This page follows a minibinder of 83 residues against an HTH-type transcriptional regulator from Gordonia, a member of a broad class of DNA-binding proteins. The target chain used here may be only one domain of the full protein.

Target sequence: MPLDPAAPPDSERLAPVHRLLVLAEQYPEVYRILVGRSTGGMVLRSTRDLVERLLTEQMAGRLEVAEQDFAATIAFLSWGVVGMQAAIADSGGALTARRAYDIVAGLLAPAEP

Starting design: SEEEEEEEEERLIAAMQEDKELQKLHLKLNELAHAGDSPENKKKIRETVEEIKKKWREILERMRKGGEISAEDAEIFERRIGD

Structure prediction before any mutation:
């Protein structure tokens, strides 16, 4: 499926996402506790809320979305990042932060002409 | 049993996440991740992780001594925390 060819390169715009994924790769024992499958819903939401706050601050001006859509986009991305952190932490090294980042960037990339 | 271990782990995780010092350390860790890749910043991240682990071990030992976590299960959780 083609993506919008006018969209800018996504790697620099998503650098804050990559930094958060690197933490899960480098410290999987910490992130299993923060975002693990057995973690209670209140705890998981608290972690997600922190990610959402940081991304709100760090992604301003980096996304090609209508201003009115920015908050919803960050809310969606924050859940995606937390989910990817869990996948990285549970992978035993099989899922790197770089590969996880490339998946996220690919899903957010505009259509190619 | 596996069910009792899971309940103990949930209580341990809840205690860790309610701890105010750990909340500050989690915030600090995430803020350091966005500060850059300097050798000084990488050292601060490692030190912050070490502080987090030390506090986790303290909480775990308190719960073991208080009977909230069995000695056998405490050893399992200690290995999960790591060095």
């Amino acid at each position: 499926m083609p993506l919008d060819p006018a969209a800018p390169p996504d790697s620099e715009r998503l650098a804050p996402v990559h930094r958060l994924l690197v933490l899960a790769e480098q410290y999987p024992e910490v992130y299993r506790i923060l975002v693990g499958r057995s973690t209670g819903g209140m705890v998981l939401r608290s972690t997600r809320d922190l990610v959402e706050r940081l991304l709100t601050e760090q992604m301003a001006g980096r996304l090609e979305v209508a201003e009115q859509d920015f908050a919803a986009t960050i809310a969606f991305l924050s859940w995606g990042v937390v989910g990817m952190q869990a996948a990285i932490a549970d992978s035993g090294g099989a899922l790197t932060a770089r590969r996880a980042y490339d998946i996220v960037a690919g899903l957010l990339a505009p259509a190619e002409p | 049993s596996e069910e009792e271990e899971e309940e103990e782990e949930e209580r341990l995780i809840a205690a860790m996440q309610e701890d105010k010092e750990l909340q500050k350390l989690h915030l600090k860790l995430n803020e350091l991740a966005h500060a850059g890749d300097s050798p000084e910043n990488k050292k601060k991240i490692r030190e912050t992780v070490e502080e987090i682990k030390k506090k986790w071990r303290e909480i775990l030992e308190r719960m073991r001594k208080g009977g909230e976590i069995s000695a056998e299960d405490a050893e399992i959780f200690e290995r999960r925390i790591g060095d």

The starting design lays three of its helices against the target. From helix 1, M16 rests against the target's I33 and Q17 against its V43. Helix 2 supplies the middle of the interface: H26 meets the target's L34, L27 and N30 both meet L50, A33 sits against L23, and H34 lies among L20, L54 and Q58. On helix 3, I45 and V49 share the target's Y27, W56 covers E29, V30 and I33, and K53 forms a salt bridge with E29. The target's surface here is thus mostly greasy, with a few charged and polar residues.

All structures on this page are computed, and every change in binding is a prediction, not a measurement.

Each candidate below is built on the parent sequence, meaning the best design so far. A replacement enters the parent sequence only where the text says so.

## Q17Y with R46F

This candidate carries two replacements. Q17Y is on helix 1, where Q17 rests against the target's V43. R46F is on helix 3, where R46 only grazes the target's Y27.

Predicted binding verdict, Q17Y and R46F in the binder: steady. The parent sequence stays as it is.

Neither new aromatic finds a lasting partner on the target. The binder settles a little differently: L29 and N30 now reach the target's L34 and D37 hydrogen-bonds to Y27, while H26, A33 and V49 lose contacts. These gains and losses may roughly cancel.

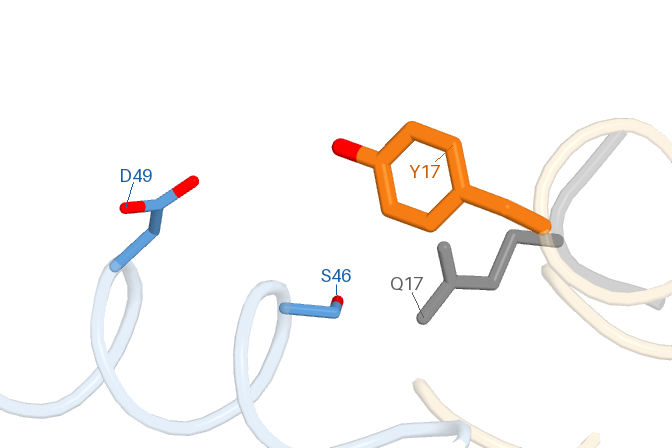
Close-up of Q17Y near the target's S46 and D49, with the old side chain in gray, the new one in orange and the target's residues in blue. These views use one predicted model apiece and draw its polar contacts as dashes; the discussion ignores those that don't recur across predictions.

## H34E with V49F

H34E is on helix 2, where H34 sits among the target's L20, L54 and Q58. V49F is on helix 3, where V49 lies against the target's Y27.

The binder bearing H34E and V49F is predicted to underperform the parent sequence, which is kept.

The model gives no clear placement for this candidate, so its new contacts cannot be described. A negative charge probably suits the largely nonpolar surroundings of position 34 poorly, but the pair does not show which replacement does the harm.

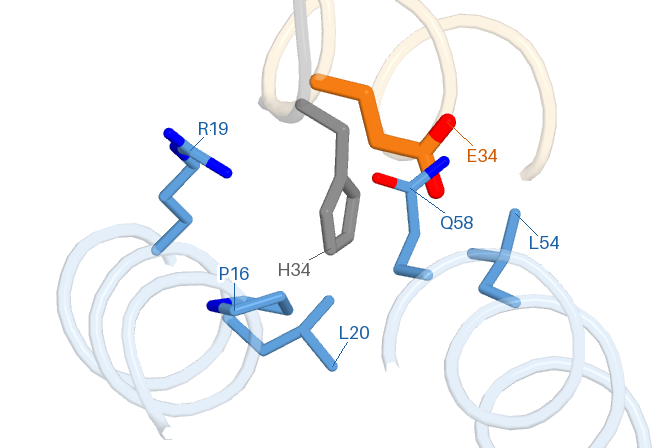
Close-up of H34E, laid onto the earlier design's pose, with the target's P16, R19, L20, L54 and Q58.

## E9H with R46K

E9H is on helix 1, at a position with no lasting contact to the target. R46K is on helix 3, where R46 grazes the target's Y27.

If E9H and R46K were made together, binding to the target would probably be untouched. The parent sequence does not change.

H9 still has no lasting partner, and K46 grazes Y27 much as R46 does. Lysine keeps arginine's positive charge, which fits the small effect.

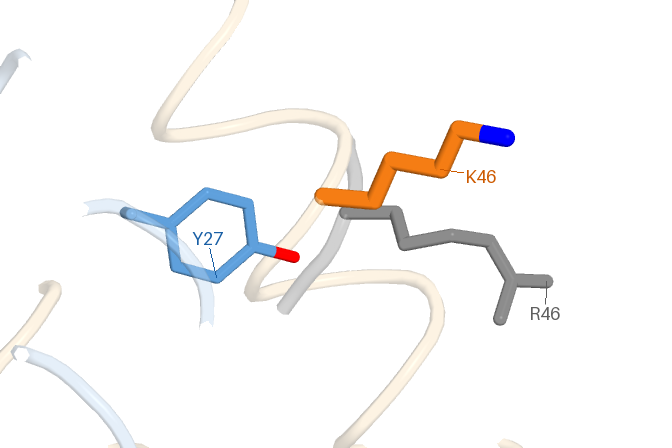
Close-up of R46K beside the target's Y27.

## A33K

This candidate has a single replacement on helix 2, where the small A33 rests against the target's L23.

By prediction, A33K renders the binder less sticky toward the target. The parent sequence stands.

The new complex has no dependable placement, so contacts for K33 are not available. A long, charged side chain is probably a poor substitute for a small nonpolar one beside a leucine.

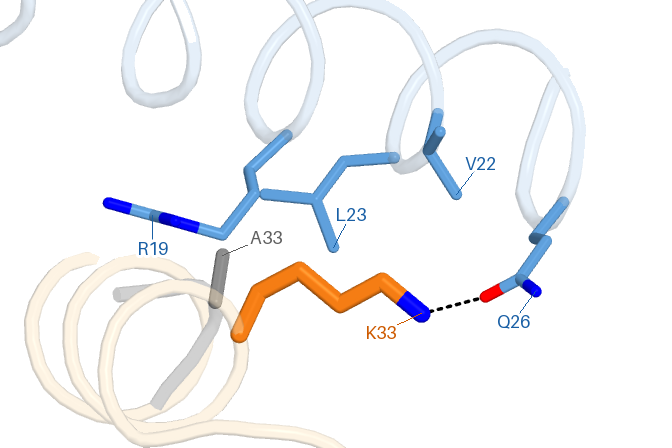
Close-up of A33K with the target's R19, V22, L23 and Q26.

## R46K

Here the lysine at position 46 of helix 3 is made without any partner. R46 grazes the target's Y27.

Predicted binding verdict, R46K in the binder: worsened. The replacement is not adopted.

No trustworthy placement comes with this candidate, and the contacts do not explain the result. The same replacement alongside E9H leaves predicted binding about level, so the effect of lysine here remains uncertain.

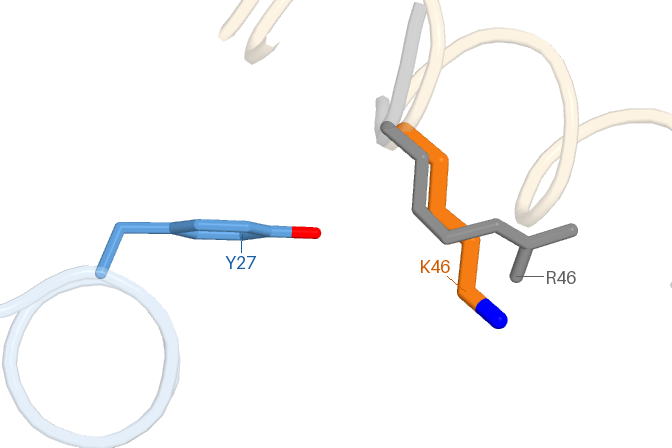
Close-up of R46K, laid onto the earlier design's pose, beside the target's Y27.

## M16R with V49T

M16R is on helix 1, where M16 covers the target's I33. V49T is on helix 3, where V49 rests against the target's Y27.

The binder bearing M16R and V49T is expected to underperform the parent sequence, which carries on unchanged.

Its placement is again too unsure to read contacts from. Both replacements add polarity where a nonpolar side chain meets the target, which may be the trouble, though their effects cannot be separated.

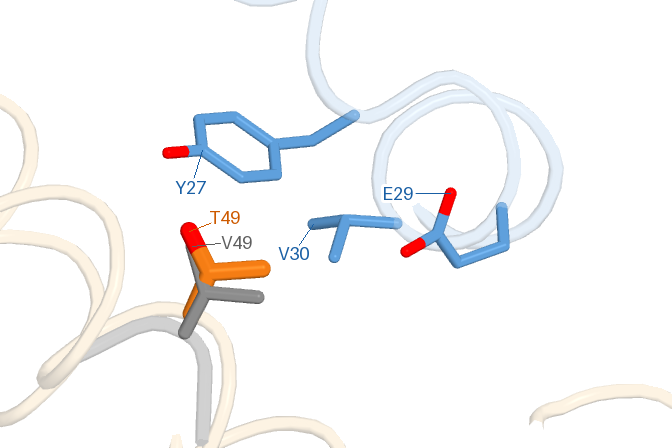
Close-up of V49T, laid onto the earlier design's pose, with the target's Y27, E29 and V30.

## L22V

L22V trims one nonpolar side chain on helix 2. L22 has no lasting contact with the target.

If L22V were made, binding of this binder to the target would probably be much improved. V22 joins the parent sequence.

V22 itself only skims the target's L34. The binder also shifts, bringing N30 to the target's L20, H34 to R19 and K53 to V30. The smaller side chain may permit this closer fit, but the contacts only partly account for so large a predicted gain.

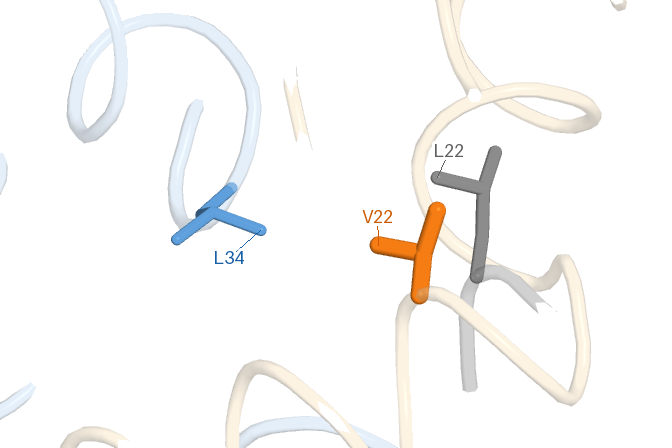
Close-up of L22V with the target's L34.

## H34F

Position 34 on helix 2 returns, now with an aromatic, nonpolar side chain. In the parent sequence, H34 touches the target's P16, R19, L20, L54 and Q58, and its side chain hydrogen-bonds to the backbone of P16.

In the model, H34F renders the binder stickier toward the target. F34 joins the parent sequence.

F34 gives up the hydrogen bond to P16 but lies against P16, L20, L54, L55 and Q58, while its backbone hydrogen-bonds to R19. Elsewhere, Q17 gains a hydrogen bond and contact with T39, H26 reaches Y31, and K53 leaves V30. Phenylalanine probably suits this mostly nonpolar pocket better than histidine.

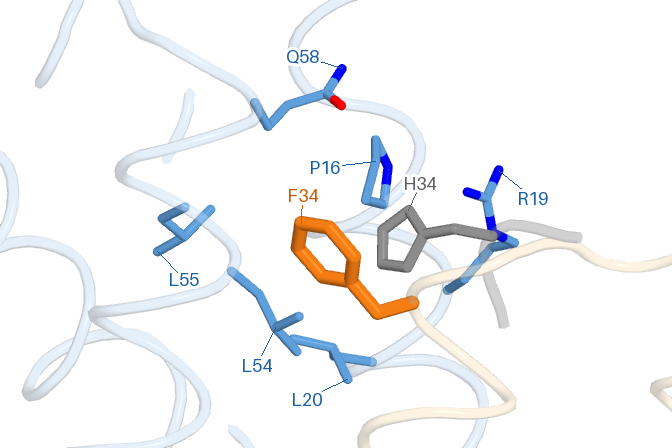
Close-up of H34F with the target's P16, R19, L20, L54, L55 and Q58.

## H26Q with A33Q

Both replacements are on helix 2. H26 lies against the target's Y31, L34 and T47. A33 touches R19 and L23, and its backbone hydrogen-bonds to R19.

Predicted binding verdict, H26Q and A33Q in the binder: far worse. The parent sequence is retained.

The side chain of Q26 hydrogen-bonds to the backbone of the target's I33 and also touches V43, but Q33 has only glancing contacts with Y27, V30 and Y31. Q17 loses I33 and its hydrogen bond to T39, and L27 loses L50. Two larger or more polar groups probably disturb a nonpolar interface, with the blame unassigned between them.

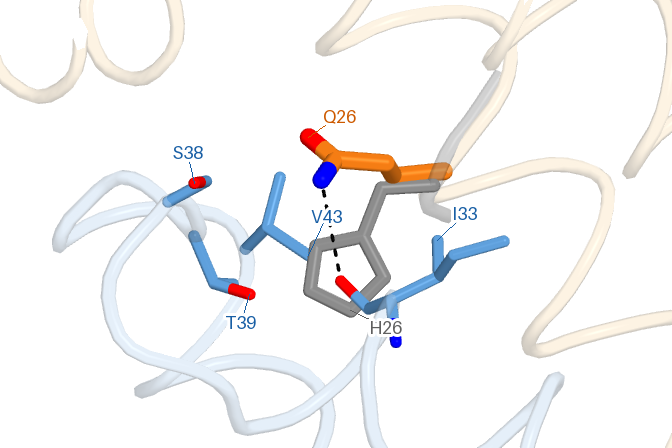
Close-up of H26Q, with the old binder laid onto the new pose, near the target's I33, S38, T39 and V43.

## F34Y with G36Y

F34Y is on helix 2, where F34 fills a pocket formed by the target's P16, L20, L54, L55 and Q58, with a backbone hydrogen bond to R19. G36Y is in the following loop, where G36 grazes R19.

The binder bearing F34Y and G36Y is predicted to underperform the parent sequence, so neither tyrosine is kept.

Y34 keeps P16, L54 and the backbone hydrogen bond and adds L50, but loses L20, L55 and Q58. Y36 still only grazes R19. Tyrosine's added hydroxyl may fit the pocket at position 34 less well, though G36Y could also contribute.

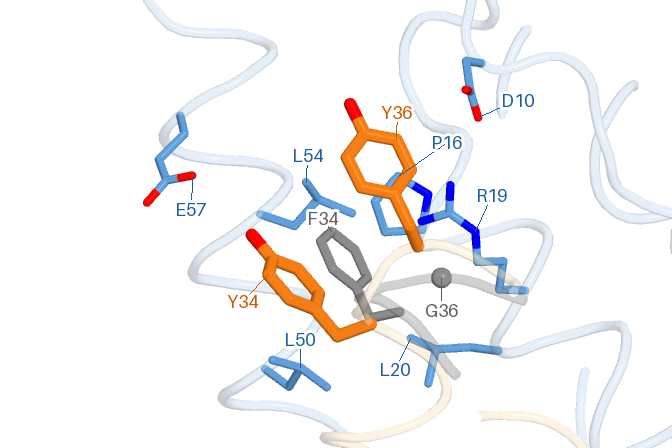
Close-up of F34Y and G36Y with the target's D10, P16, R19, L20, L50, L54 and E57.

## L27F with A33W

Two helix 2 positions change again. L27 rests against the target's L50, while A33 touches R19 and L23 and hydrogen-bonds to R19 through its backbone.

If L27F and A33W were made, binding to the target would probably be compromised. The parent sequence remains in place.

F27 keeps L50. W33 actually gains contacts, reaching V22 and Q26 as well as R19 and L23, with an extra hydrogen bond from its side chain to the backbone of R19. The binder shifts, however, and Q17 loses I33 and T39. Fitting in such bulk may cost more than the local contacts return.

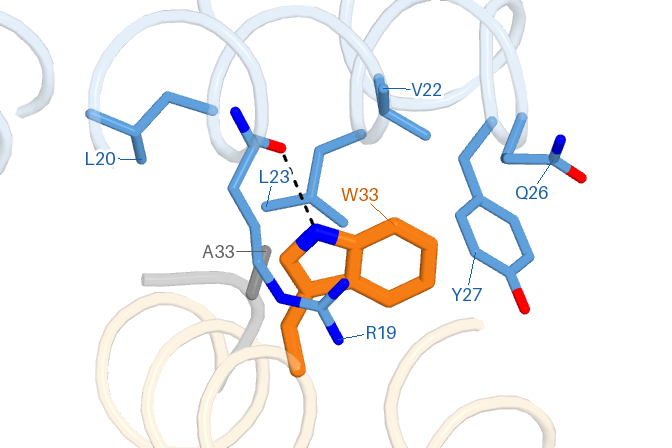
Close-up of A33W with the target's R19, L20, V22, L23, Q26 and Y27.

## I13M

I13M exchanges one nonpolar side chain for another on helix 1. I13 skims the target's S38.

In the computed complex, I13M renders the binder no more or less sticky toward the target. I13 stays in the parent sequence.

M13 now rests against the target's I33. The nonpolar character is unchanged, which may be why this extra contact brings no visible benefit.

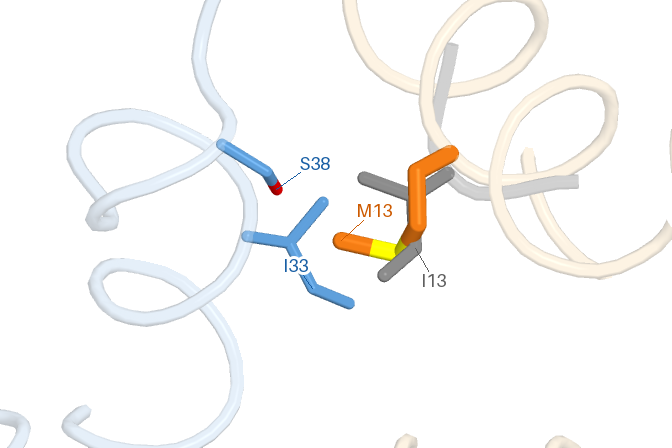
Close-up of I13M with the target's I33 and S38.

## H26F with A35F

Both replacements bring phenylalanine to helix 2. H26 lies against the target's Y31, L34 and T47, and A35 grazes R19.

Predicted binding verdict, H26F and A35F in the binder: improved. Both enter the parent sequence.

F26 touches the target's V30, Y31, L34, V35, V43 and T47, and F35 rests against L54. I13 gains I33, V22 gains L34, and Q23 hydrogen-bonds to S46, while Q17 loses I33 and T39 contacts and W56 loses V30. Larger nonpolar surfaces probably help, but the two contributions are not separated.

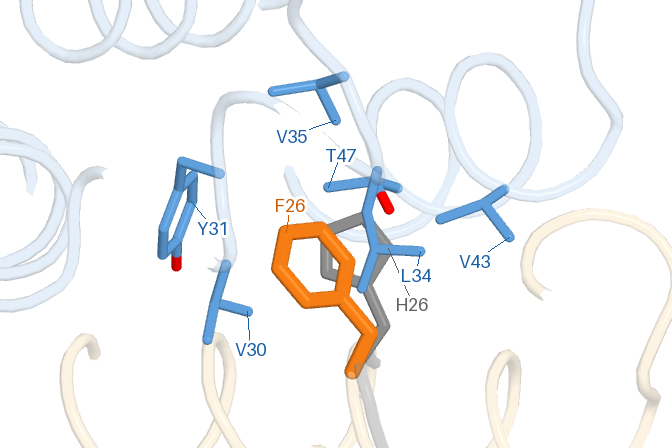
Close-up of H26F with the target's V30, Y31, L34, V35, V43 and T47.

## E31I with D37R

E31I is on helix 2, where E31 grazes the target's L50 and L54. D37R is in the loop after it, where D37 lies against R19.

The binder bearing E31I and D37R is predicted to perform like the parent sequence, which is left alone.

I31 makes firmer contact with L50. R37 forms a salt bridge with the target's D10 but also brings its positive charge close to R19. That attraction and repulsion may offset each other.

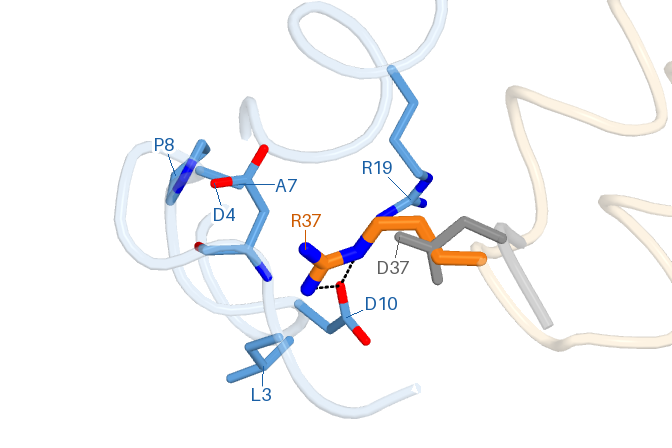
Close-up of D37R with the target's L3, D4, A7, P8, D10 and R19.

## Q23E

Q23E puts a negative charge on helix 2. Q23 touches the target's S46 and hydrogen-bonds to it.

If Q23E were made, binding of this binder to the target would probably be untouched. Q23 is retained.

E23 keeps the hydrogen bond to S46 and also lies against M42 and V43. Both side chains are polar and can hydrogen-bond, which probably explains the tie.

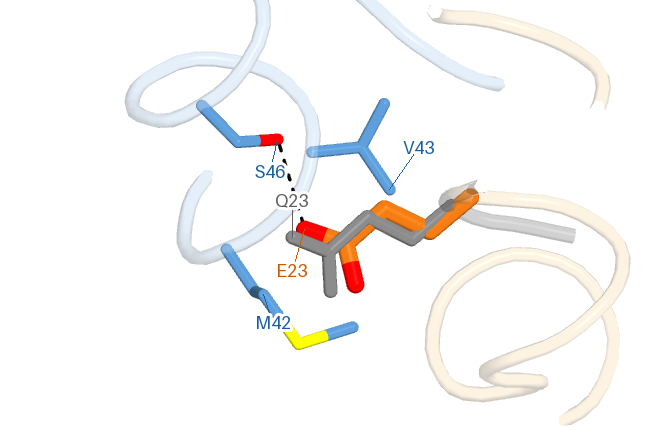
Close-up of Q23E with the target's M42, V43 and S46.

## E10V with L27I

E10V is on helix 1, where E10 grazes the target's R37. L27I is on helix 2, where L27 touches S46, T47 and L50.

As modelled, E10V and L27I render the binder no more or less sticky toward the target. Neither is carried forward.

V10 has no lasting contact, and I27 keeps S46 and L50 but leaves T47. Isoleucine and leucine are similar in size and polarity, so a small effect is reasonable.

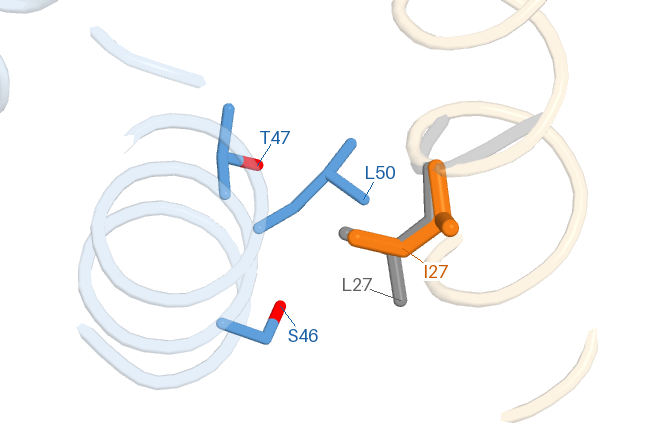
Close-up of L27I with the target's S46, T47 and L50.

## F35W

F35W enlarges an aromatic side chain on helix 2. F35 rests against the target's L54.

Predicted binding verdict, F35W in the binder: steady. F35 remains in the parent sequence.

W35 keeps L54 and adds E57, but Q23 loses its hydrogen bond to S46. The added contact and the lost one may balance.

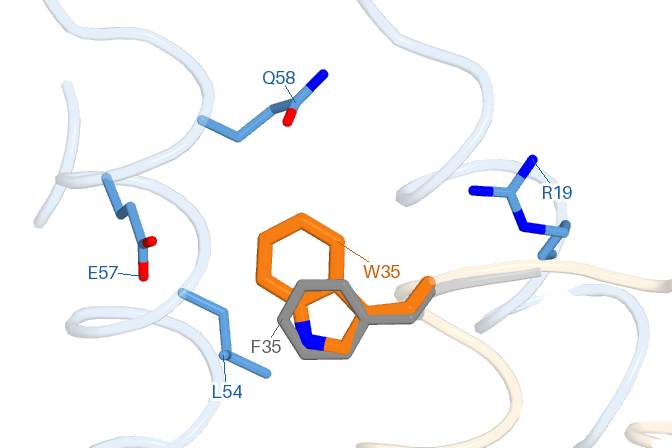
Close-up of F35W with the target's R19, L54, E57 and Q58.

## The final design

The best design overall is the starting design with L22V, H26F, H34F and A35F. Its predicted binding is far better than that of the start, and the model places its interface with confidence.

Final design: SEEEEEEEEERLIAAMQEDKEVQKLFLKLNELAFFGDSPENKKKIRETVEEIKKKWREILERMRKGGEISAEDAEIFERRIGD

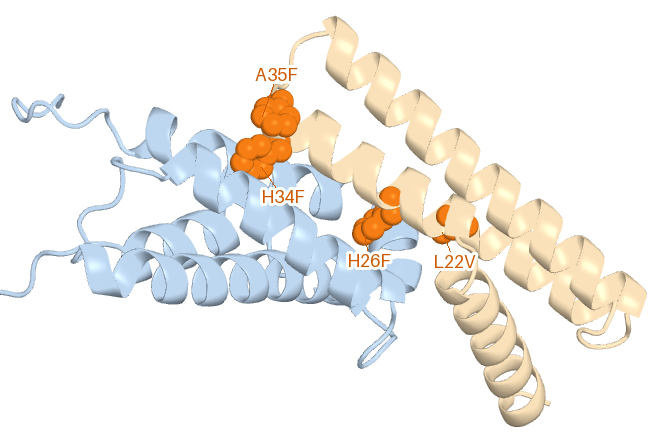
The whole final complex, with the target in pale blue, the binder in pale orange and the side chains that differ from the start as orange spheres.

## What this target wants from a binder

The predictions favor a helix 2 with a nonpolar face. Position 34 carries much of the interface and favors phenylalanine in the pocket of the target's P16, L20, L54, L55 and Q58. Glutamate and tyrosine there both appear in weaker candidates, though each comes with a second replacement. Position 26 also seems to want phenylalanine, against the target's V30, Y31, L34, V35, V43 and T47. That gain is shared with A35F, and at position 35 phenylalanine and tryptophan look equivalent.

Position 33 favors a small side chain. Lysine alone weakens predicted binding, and glutamine and tryptophan both occur in weaker pairs. Position 22 favors valine over leucine, the clearest single gain, even if its contacts only partly explain it. Position 27 appears content with leucine or isoleucine, and position 23 with glutamine or glutamate near the target's S46.

On helix 3, K53 pairs its positive charge with the target's E29, while I45, V49 and W56 offer nonpolar contact. Of these four, only V49 is varied, and both its replacements sit in weaker pairs, so keeping valine is the cautious choice. Position 46 is unsettled, since lysine looks worse alone but neutral beside E9H.

What the predictions advise against is charge or extra polarity in the greasy center of helix 2, and bulk at position 33. They also caution that more contacts at one residue need not mean stronger predicted binding overall.